The starting design is an 83-residue minibinder directed at a DUF4262 domain-containing protein from an Armatimonadota bacterium.

Target: MLPEPTDDYDRIVIENINRYDWHVVIVPEDDEGVGFAYTVGLTYRFAHAEIIIFGLSNEVMHSILNVVGTDIKNGKRFVANTQVGGIVEGYDCAFAPVNQTQHNEYLGYCVWLYKKSGFDVLQCFWTDKAGRFPWEDGFPEPLKAKQPILSRVNAEKRGTL

Starting design: MSLKLRFKDAFSEDDENMLVTVVPPRKDRPPPRKGQIELVIQPISDDGELGPATTVFVRRDAFFDALASGDRDFFRALGLKPL

Here is the predicted structure of the unmutated complex.
């Protein structure tokens, strides 16, 4: 069950999830950090991890989240530490878990919505023009900063992603 | 507080009409970054119905500067459309 809204503004978000299956939060790039966007509601509607994505334009991040959300609504399950095609034409995306210590910094609406039940998050990674992910040799150093790897905050240097 | 914004273009349709709601600061949920405000953006169809909402956190000074100057590109970037 979703929490009862405490004001009219929370009600907009809760009604949006009930009507359209998930809500999207966007934090555009600014002088303090890279841009990112995430879903709110996939856990409630589909028992699936929420999705976060970094470092693209607001429109592209929003579009990717909606493609992924639609796939989940249609029965697809995205699994941690996998690579999949069919989200960004011509390129794969990779999914990795987000460490719970990152939830308050990046996933504030999910922390609020799922305060009692909890939630999991997958980070969706995109590639450079050569199809390489940020952890692969040859990935351009300037692009690495666009996709902070949120699985590694408490993880030591073990090599899954 | 809510603002109805309208952006007209020779080839634009009603996806340039949006309702922008400014969400007041919340003590228990600060914005992700210092100096941001929370907006909820809802497109407005030709029949006046609200479409899917999106939450966007923007710099307070950038938002109000764009309002004061009529910076259409700033507001177009906020009118995100789902596929």
């Amino acid at each position: 069950m979703l929490p009862e809204p405490t004001d009219d503004y929370d009600r907009i978000v809760i009604e949006n999830i009930n009507r359209y299956d998930w809500h999207v939060v966007i934090v555009p790039e600014d002088d303090e950090g890279v841009g990112f966007a995430y879903t709110v509601g996939l856990t409630y509607r589909f028992a699936h991890a929420e999705i976060i994505i970094f470092g693209l334009s607001n429109e592209v991040m929003h579009s990717i989240l909606n493609v992924v959300g639609t796939d989940i609504k249609n029965g697809k399950r995205f699994v941690a530490n996998t690579q999949v095609g069919g989200i960004v034409e011509g390129y794969d995306c990779a999914f990795a878990p987000v460490n719970q210590t990152q939830h308050n910094e990046y996933l504030g609406y999910c922390v609020w919505l799922y305060k009692k039940s909890g939630f999991d998050v997958l980070q969706c990674f995109w590639t450079d023009k050569a199809g390489r992910f940020p952890w692969e040799d040859g990935f351009p150093e300037p692009l690495k900063a666009k996709q902070p790897i949120l699985s590694r905050v408490n993880a030591e240097k073990r090599g899954t992603l | 507080m809510s603002l109805k914004l309208r952006f007209k273009d020779a080839f634009s349709e009603d996806d340039e009409n949006m309702l922008v709601t400014v969400v007041p600061p919340r003590k228990d949920r600060p914005p992700p970054r210092k100096g941001q405000i929370e907006l909820v953006i809802q497109p407005i169809s030709d029949d006046g119905e609200l479409g899917p909402a999106t939450t966007v956190f923007v710099r307070r000074d950038a938002f109000f500067d764009a309002l004061a100057s009529g910076d259409r590109d700033f507001f177009r970037a906020l009118g995100l459309k789902p596929l």

The binder's fourth strand pairs with a target strand, with T55 and F57 hydrogen bonding to the backbone of target V24 and I26. Around this pairing, binder R26 and R29 form salt bridges with target D10, R33 and R59 reach target D30 and D31, and T21, V23 and P24 rest on target Y9. All structures and binding outcomes here come from computation, and none from experiment.

## Variant 1

The changes are V22->A, R26->H and R29->D. V22 grazes target Y9, and both arginines pair with target D10. Predicted binding is weaker. Binder H26 only brushes target D7 and D10, while A22 and D29 hold no steady contact. Losing positive charge beside this acidic patch is the likely cost.

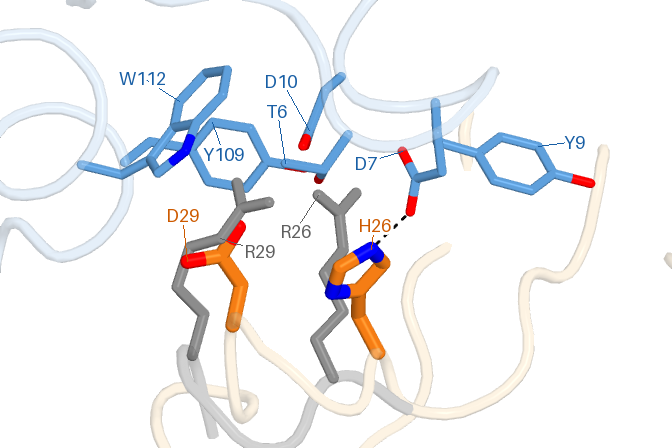
R26->H and R29->D near target D7, D10, Y109 and W112, with old side chains gray, new ones orange and target residues blue. Dashes in these pictures mark polar contacts in a single prediction; the description keeps to bonds found in a majority of the models.

## Variant 2

A77->N alters a helix residue that grazes target N58, and L83->F alters the C-terminus, which has no steady contact. Predicted affinity is about the same. Neither new side chain engages the target further, consistent with their peripheral positions.

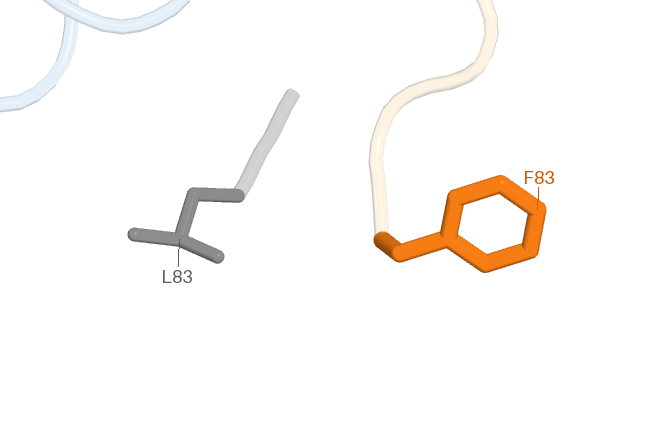
L83->F, with the old binder laid onto the new pose and no target residue close enough to draw.

## Variant 3

This variant combines E38->D, F57->Y and L80->I. E38 hydrogen bonds to target Y109, F57 lies against target V25, V27 and Y109, and L80 skims target I26 and H62. Predicted binding is essentially unchanged. Binder D38 and Y57 reproduce the old contacts, as their similar chemistry would suggest, and I80 makes no lasting one.

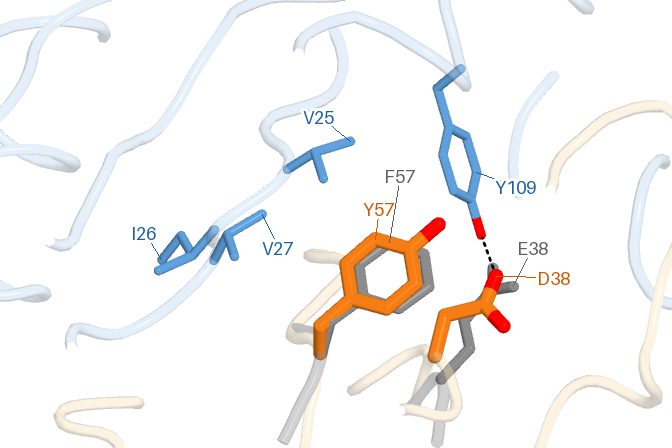
F57->Y and E38->D beside target V25, I26, V27 and Y109.

## Variant 4

P52->N replaces a loop proline resting on target Y20, and F57->I replaces the strand's ring against target V25, V27 and Y109. Predicted binding is stronger, and this variant becomes the baseline. Binder N52 adds hydrogen bonds to target N16 and Y20. I57 leaves target Y109 but keeps both valines and the backbone pairing. A β-branched residue plausibly suits this strand, though the two changes are not separated here.

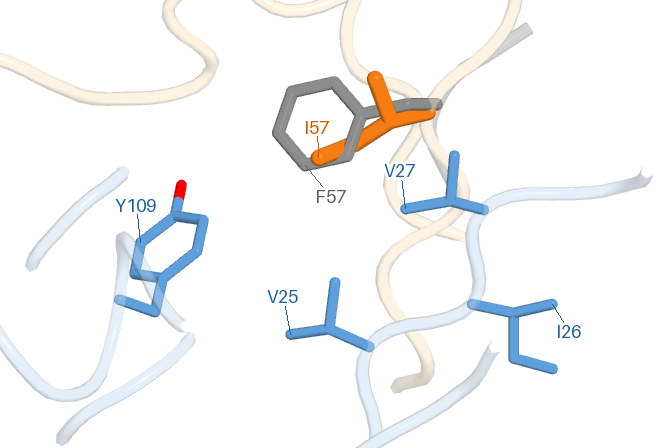
F57->I with target V25, I26, V27 and Y109.

## Variant 5

The changes are F11->L, in a loop touching target E59, and R59->F, which replaces the salt-bridge partner of target D31 and E32. Predicted affinity falls. Binder L11 keeps its contact, but F59 merely lies against target D30. An uncharged ring is probably a poor match for this acidic loop.

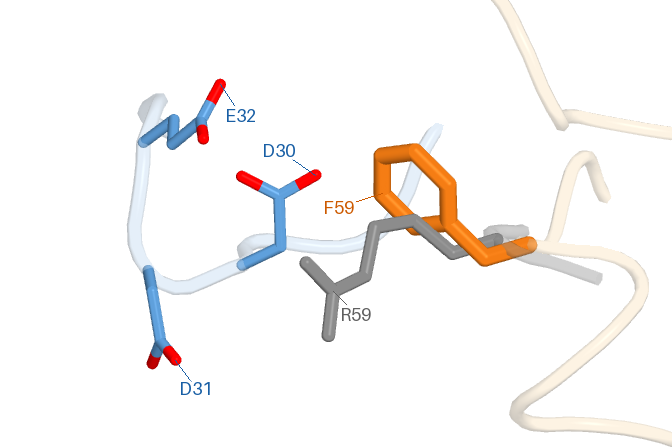
R59->F beside target D30, D31 and E32.

## Variant 6

P30->I alters a loop residue that grazes target G108, and N52->K replaces the hydrogen-bond partner of target N16 and Y20. Predicted affinity holds level. Binder I30 reaches target N104 and V111, while K52 only leans on target Y20. Either the effects offset each other or the asparagine's bonds matter little.

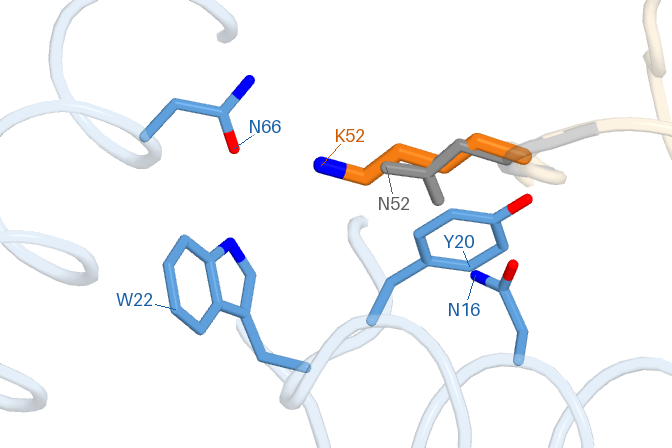
N52->K near target N16, Y20, W22 and N66.

## Variant 7

R29->T is paired with A53->D. R29 contacts target D10 and W112, while A53 sits against target N16 and bonds through its backbone to target N16 and H23. The pair is predicted to impair binding. Binder T29 retains the tryptophan contact without the salt bridge, and D53 keeps only a hydrogen bond to target N16. Either loss could be responsible.

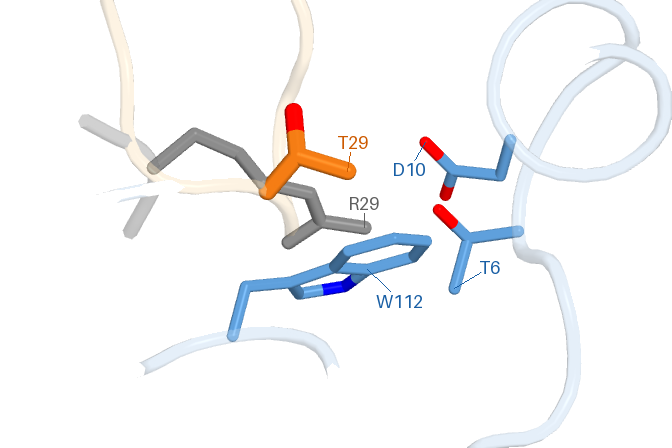
R29->T near target T6, D10 and W112.

## Variant 8

Here the changes are F11->H, V23->M and T55->M. F11 touches target E59, V23 touches target Y9, and T55 hydrogen bonds to target H23 from the paired strand. Predicted affinity is lower. Packing and strand pairing persist, but binder M55 loses the bonds to the histidine. The missing hydroxyl is a plausible cause.

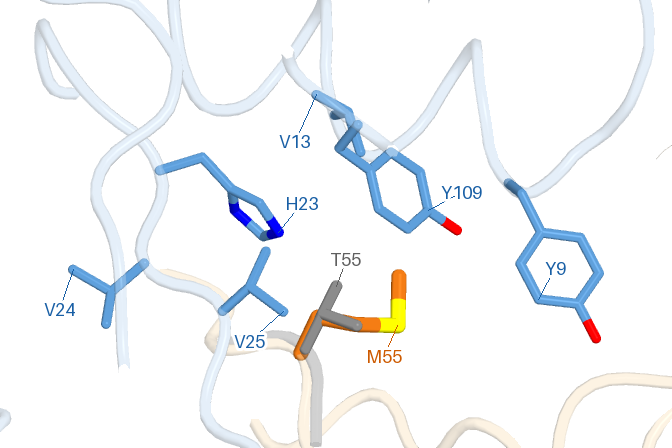
T55->M among target H23, V24, V25 and Y109.

## Variant 9

This variant carries P24->L, R33->M and R59->Y. In the baseline, P24 rests on target Y9, R33 pairs with target E105, and R59 with target D31 and E32. Predicted binding weakens. Binder L24 and M33 have no stable contacts, and Y59 hydrogen bonds to target D30. That neutral bond apparently cannot make up for the lost salt bridges and packing.

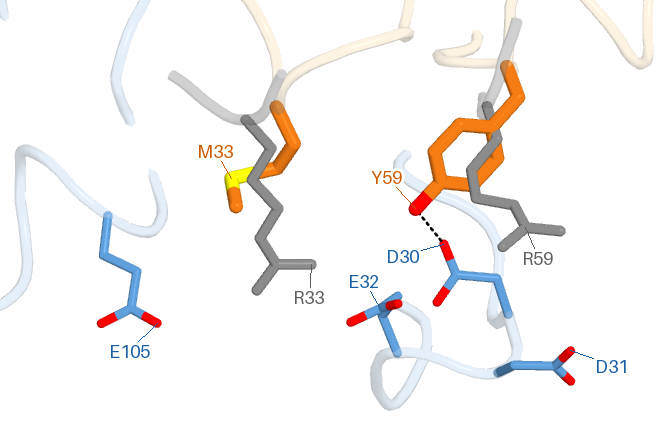
R59->Y and R33->M with target D30, D31, E32 and E105.

## Variant 10

N52->V replaces the residue bonded to target N16 and Y20, and V58->K replaces a strand residue against target P28. Predicted affinity falls sharply. Binder V52 only packs against target Y20, K58 still meets the proline, and binder contacts from S2 and F11 disappear. Since variant 6 tolerates losing the asparagine's bonds, suspicion falls on the charge introduced at a hydrophobic strand position.

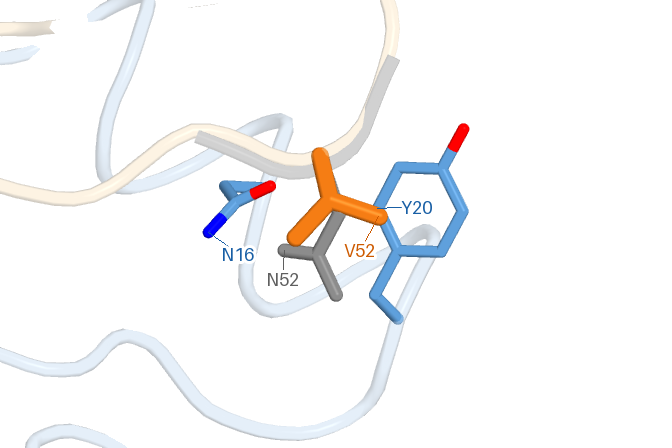
N52->V beside target N16 and Y20.

## Variant 11

S2->Q alters a residue hydrogen bonded to target Y9, and V58->L alters the neighbor of target P28. Predicted binding stays much the same. Both replacements keep these contacts, suggesting that a larger side chain fits when its polarity matches the original.

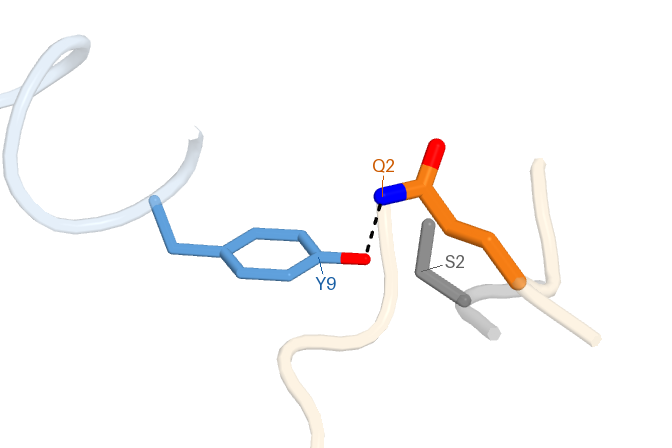
S2->Q beside target Y9.

## Variant 12

The changes are F11->L, R29->Q and T55->L, at residues contacting target E59, target D10 and W112, and target H23 and V25, respectively. Predicted binding is much weaker. Binder L11 still touches target E59, and Q29 hydrogen bonds to target W112 but gives up the salt bridge. L55 stays paired without bonding to the histidine. The two polar losses may compound each other.

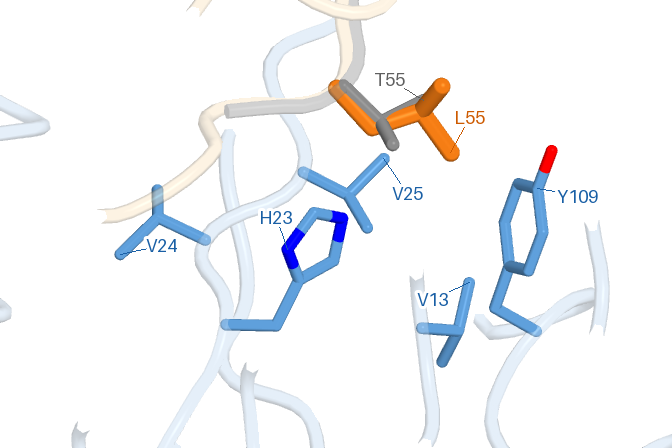
T55->L among target V13, H23, V24, V25 and Y109.

## Variant 13

F11->W, V23->T and R59->K alter the residues facing target E59, target Y9, and target D31 and E32, respectively. Predicted affinity rises, making this the new baseline. Binder W11 spreads across target N58, E59 and H62, T23 stays on the tyrosine, and K59 preserves the salt bridges. The indole's broader coverage of the target helix is a likely contributor, although it is not isolated.

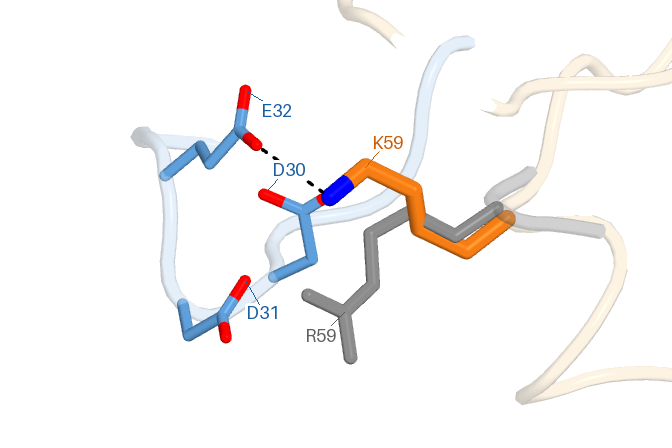
R59->K beside target D30, D31 and E32.

## Variant 14

This variant combines S2->A, N52->P and I57->F. S2 touches target Y9, N52 bonds to target N16 and Y20, and I57 covers target V25 and V27. Predicted affinity is far lower. Binder A2 loses its contact, P52 loses the hydrogen bonds, and F57 again reaches target Y109. The unchanged W11 also comes away from the target helix, so the cost may involve a shifted pose.

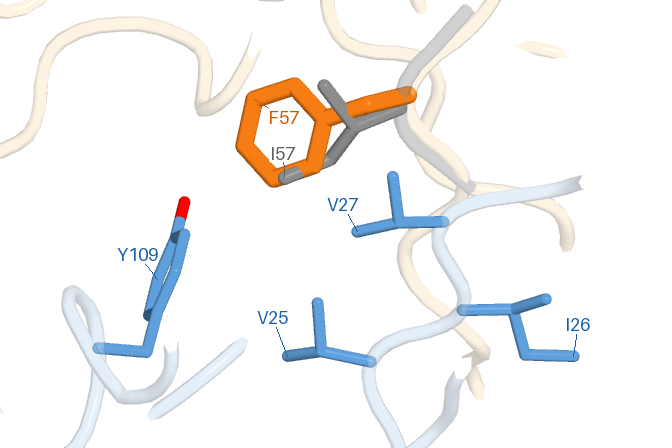
I57->F with target V25, I26, V27 and Y109.

## Variant 15

N52->P, at the site bonded to target N16 and Y20, is now paired with K59->R, at the site facing target D31 and E32. Predicted affinity is comparable to the baseline. Binder P52 only rests on target Y20, and R59 pairs with target D31. The asparagine's bonds therefore appear dispensable, which points toward position 57 in variant 4 and toward position 57 or 2 in variant 14.

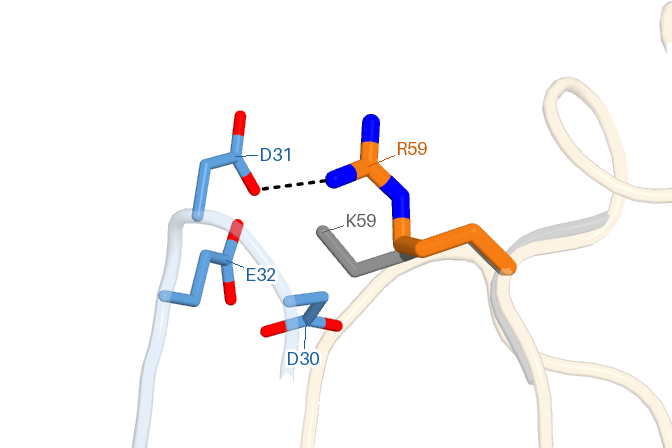
K59->R beside target D30, D31 and E32.

## Variant 16

The changes are W11->E, N52->P and T55->I. W11 covers target N58, E59 and H62, N52 bonds to target N16 and Y20, and T55 bonds to target H23. The combination is predicted to impair binding. Binder E11 puts a negative charge beside target E59, while P52 and I55 lose those hydrogen bonds. With proline tolerated in variant 15, charge repulsion, lost ring coverage and the missing hydroxyl are the likelier causes.

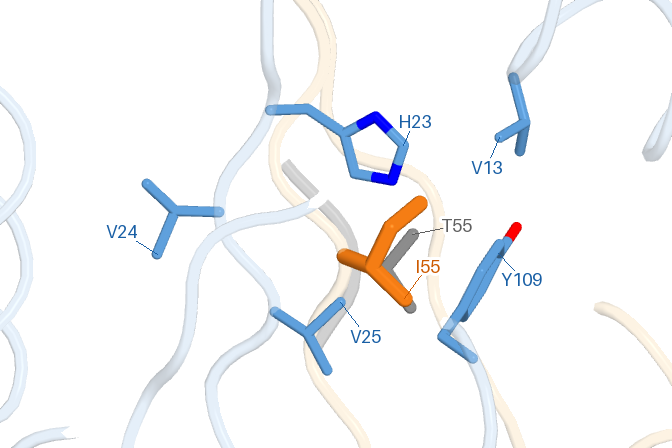
T55->I among target V13, H23, V24, V25 and Y109.

## Variant 17

R26->K alters the partner of target D7 and D10, and E38->T alters the residue hydrogen bonded to target Y109. Predicted binding shows no clear change. Binder K26 keeps the salt bridges and adds a hydrogen bond to target T6, while T38 scarcely reaches the tyrosine. Charge seems sufficient at position 26, and the bond from position 38 appears optional.

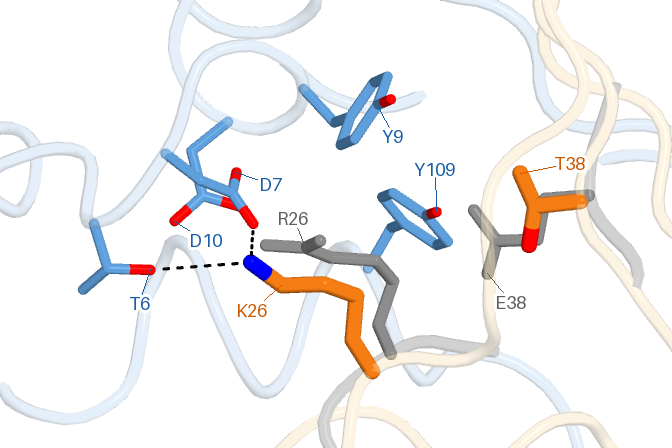
R26->K and E38->T near target T6, D7, Y9, D10 and Y109.

## Final design

The best design overall is variant 13, which carries F11->W, V23->T, P52->N, F57->I and R59->K. Its predicted binding is much stronger than that of the starting design, and its interface is modelled with confidence.

Final sequence: MSLKLRFKDAWSEDDENMLVTVTPPRKDRPPPRKGQIELVIQPISDDGELGNATTVIVKRDAFFDALASGDRDFFRALGLKPL

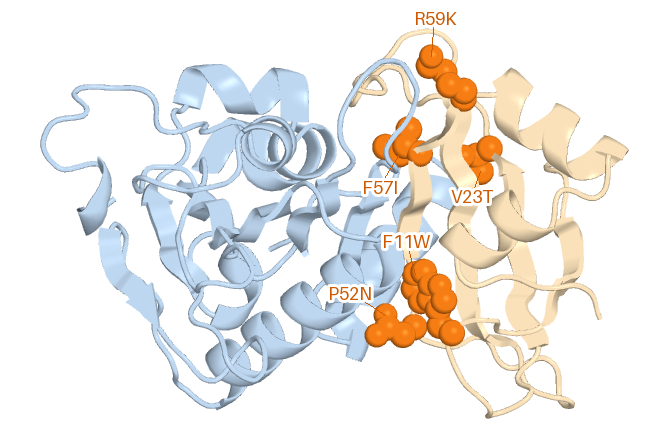
The whole final complex, with the target pale blue, the binder pale orange and side chains that differ from the start as orange spheres.

## What the target favors

Because every variant combines changes, preferences at single positions remain inferences. The predictions favor a binder strand paired with target V24 to I26. Threonine at binder position 55 bonds to target H23, and every variant with a hydrophobic replacement there has lower predicted affinity. Isoleucine is favored over an aromatic ring at 57, with valine or leucine at 58 against target P28.

On either side, the predictions favor positive charge: arginine or lysine at binder position 26 and arginine at 29 for target D7 and D10, and lysine or arginine at 59 for target D31 and E32. Tryptophan is the preferred residue at 11, over target N58, E59 and H62. Binder positions 38, 52, 77 and 83 appear more permissive.

The changes to avoid, by these predictions, are removing the positive charges, placing an acid at binder position 11, 29 or 53, and introducing lysine at 58.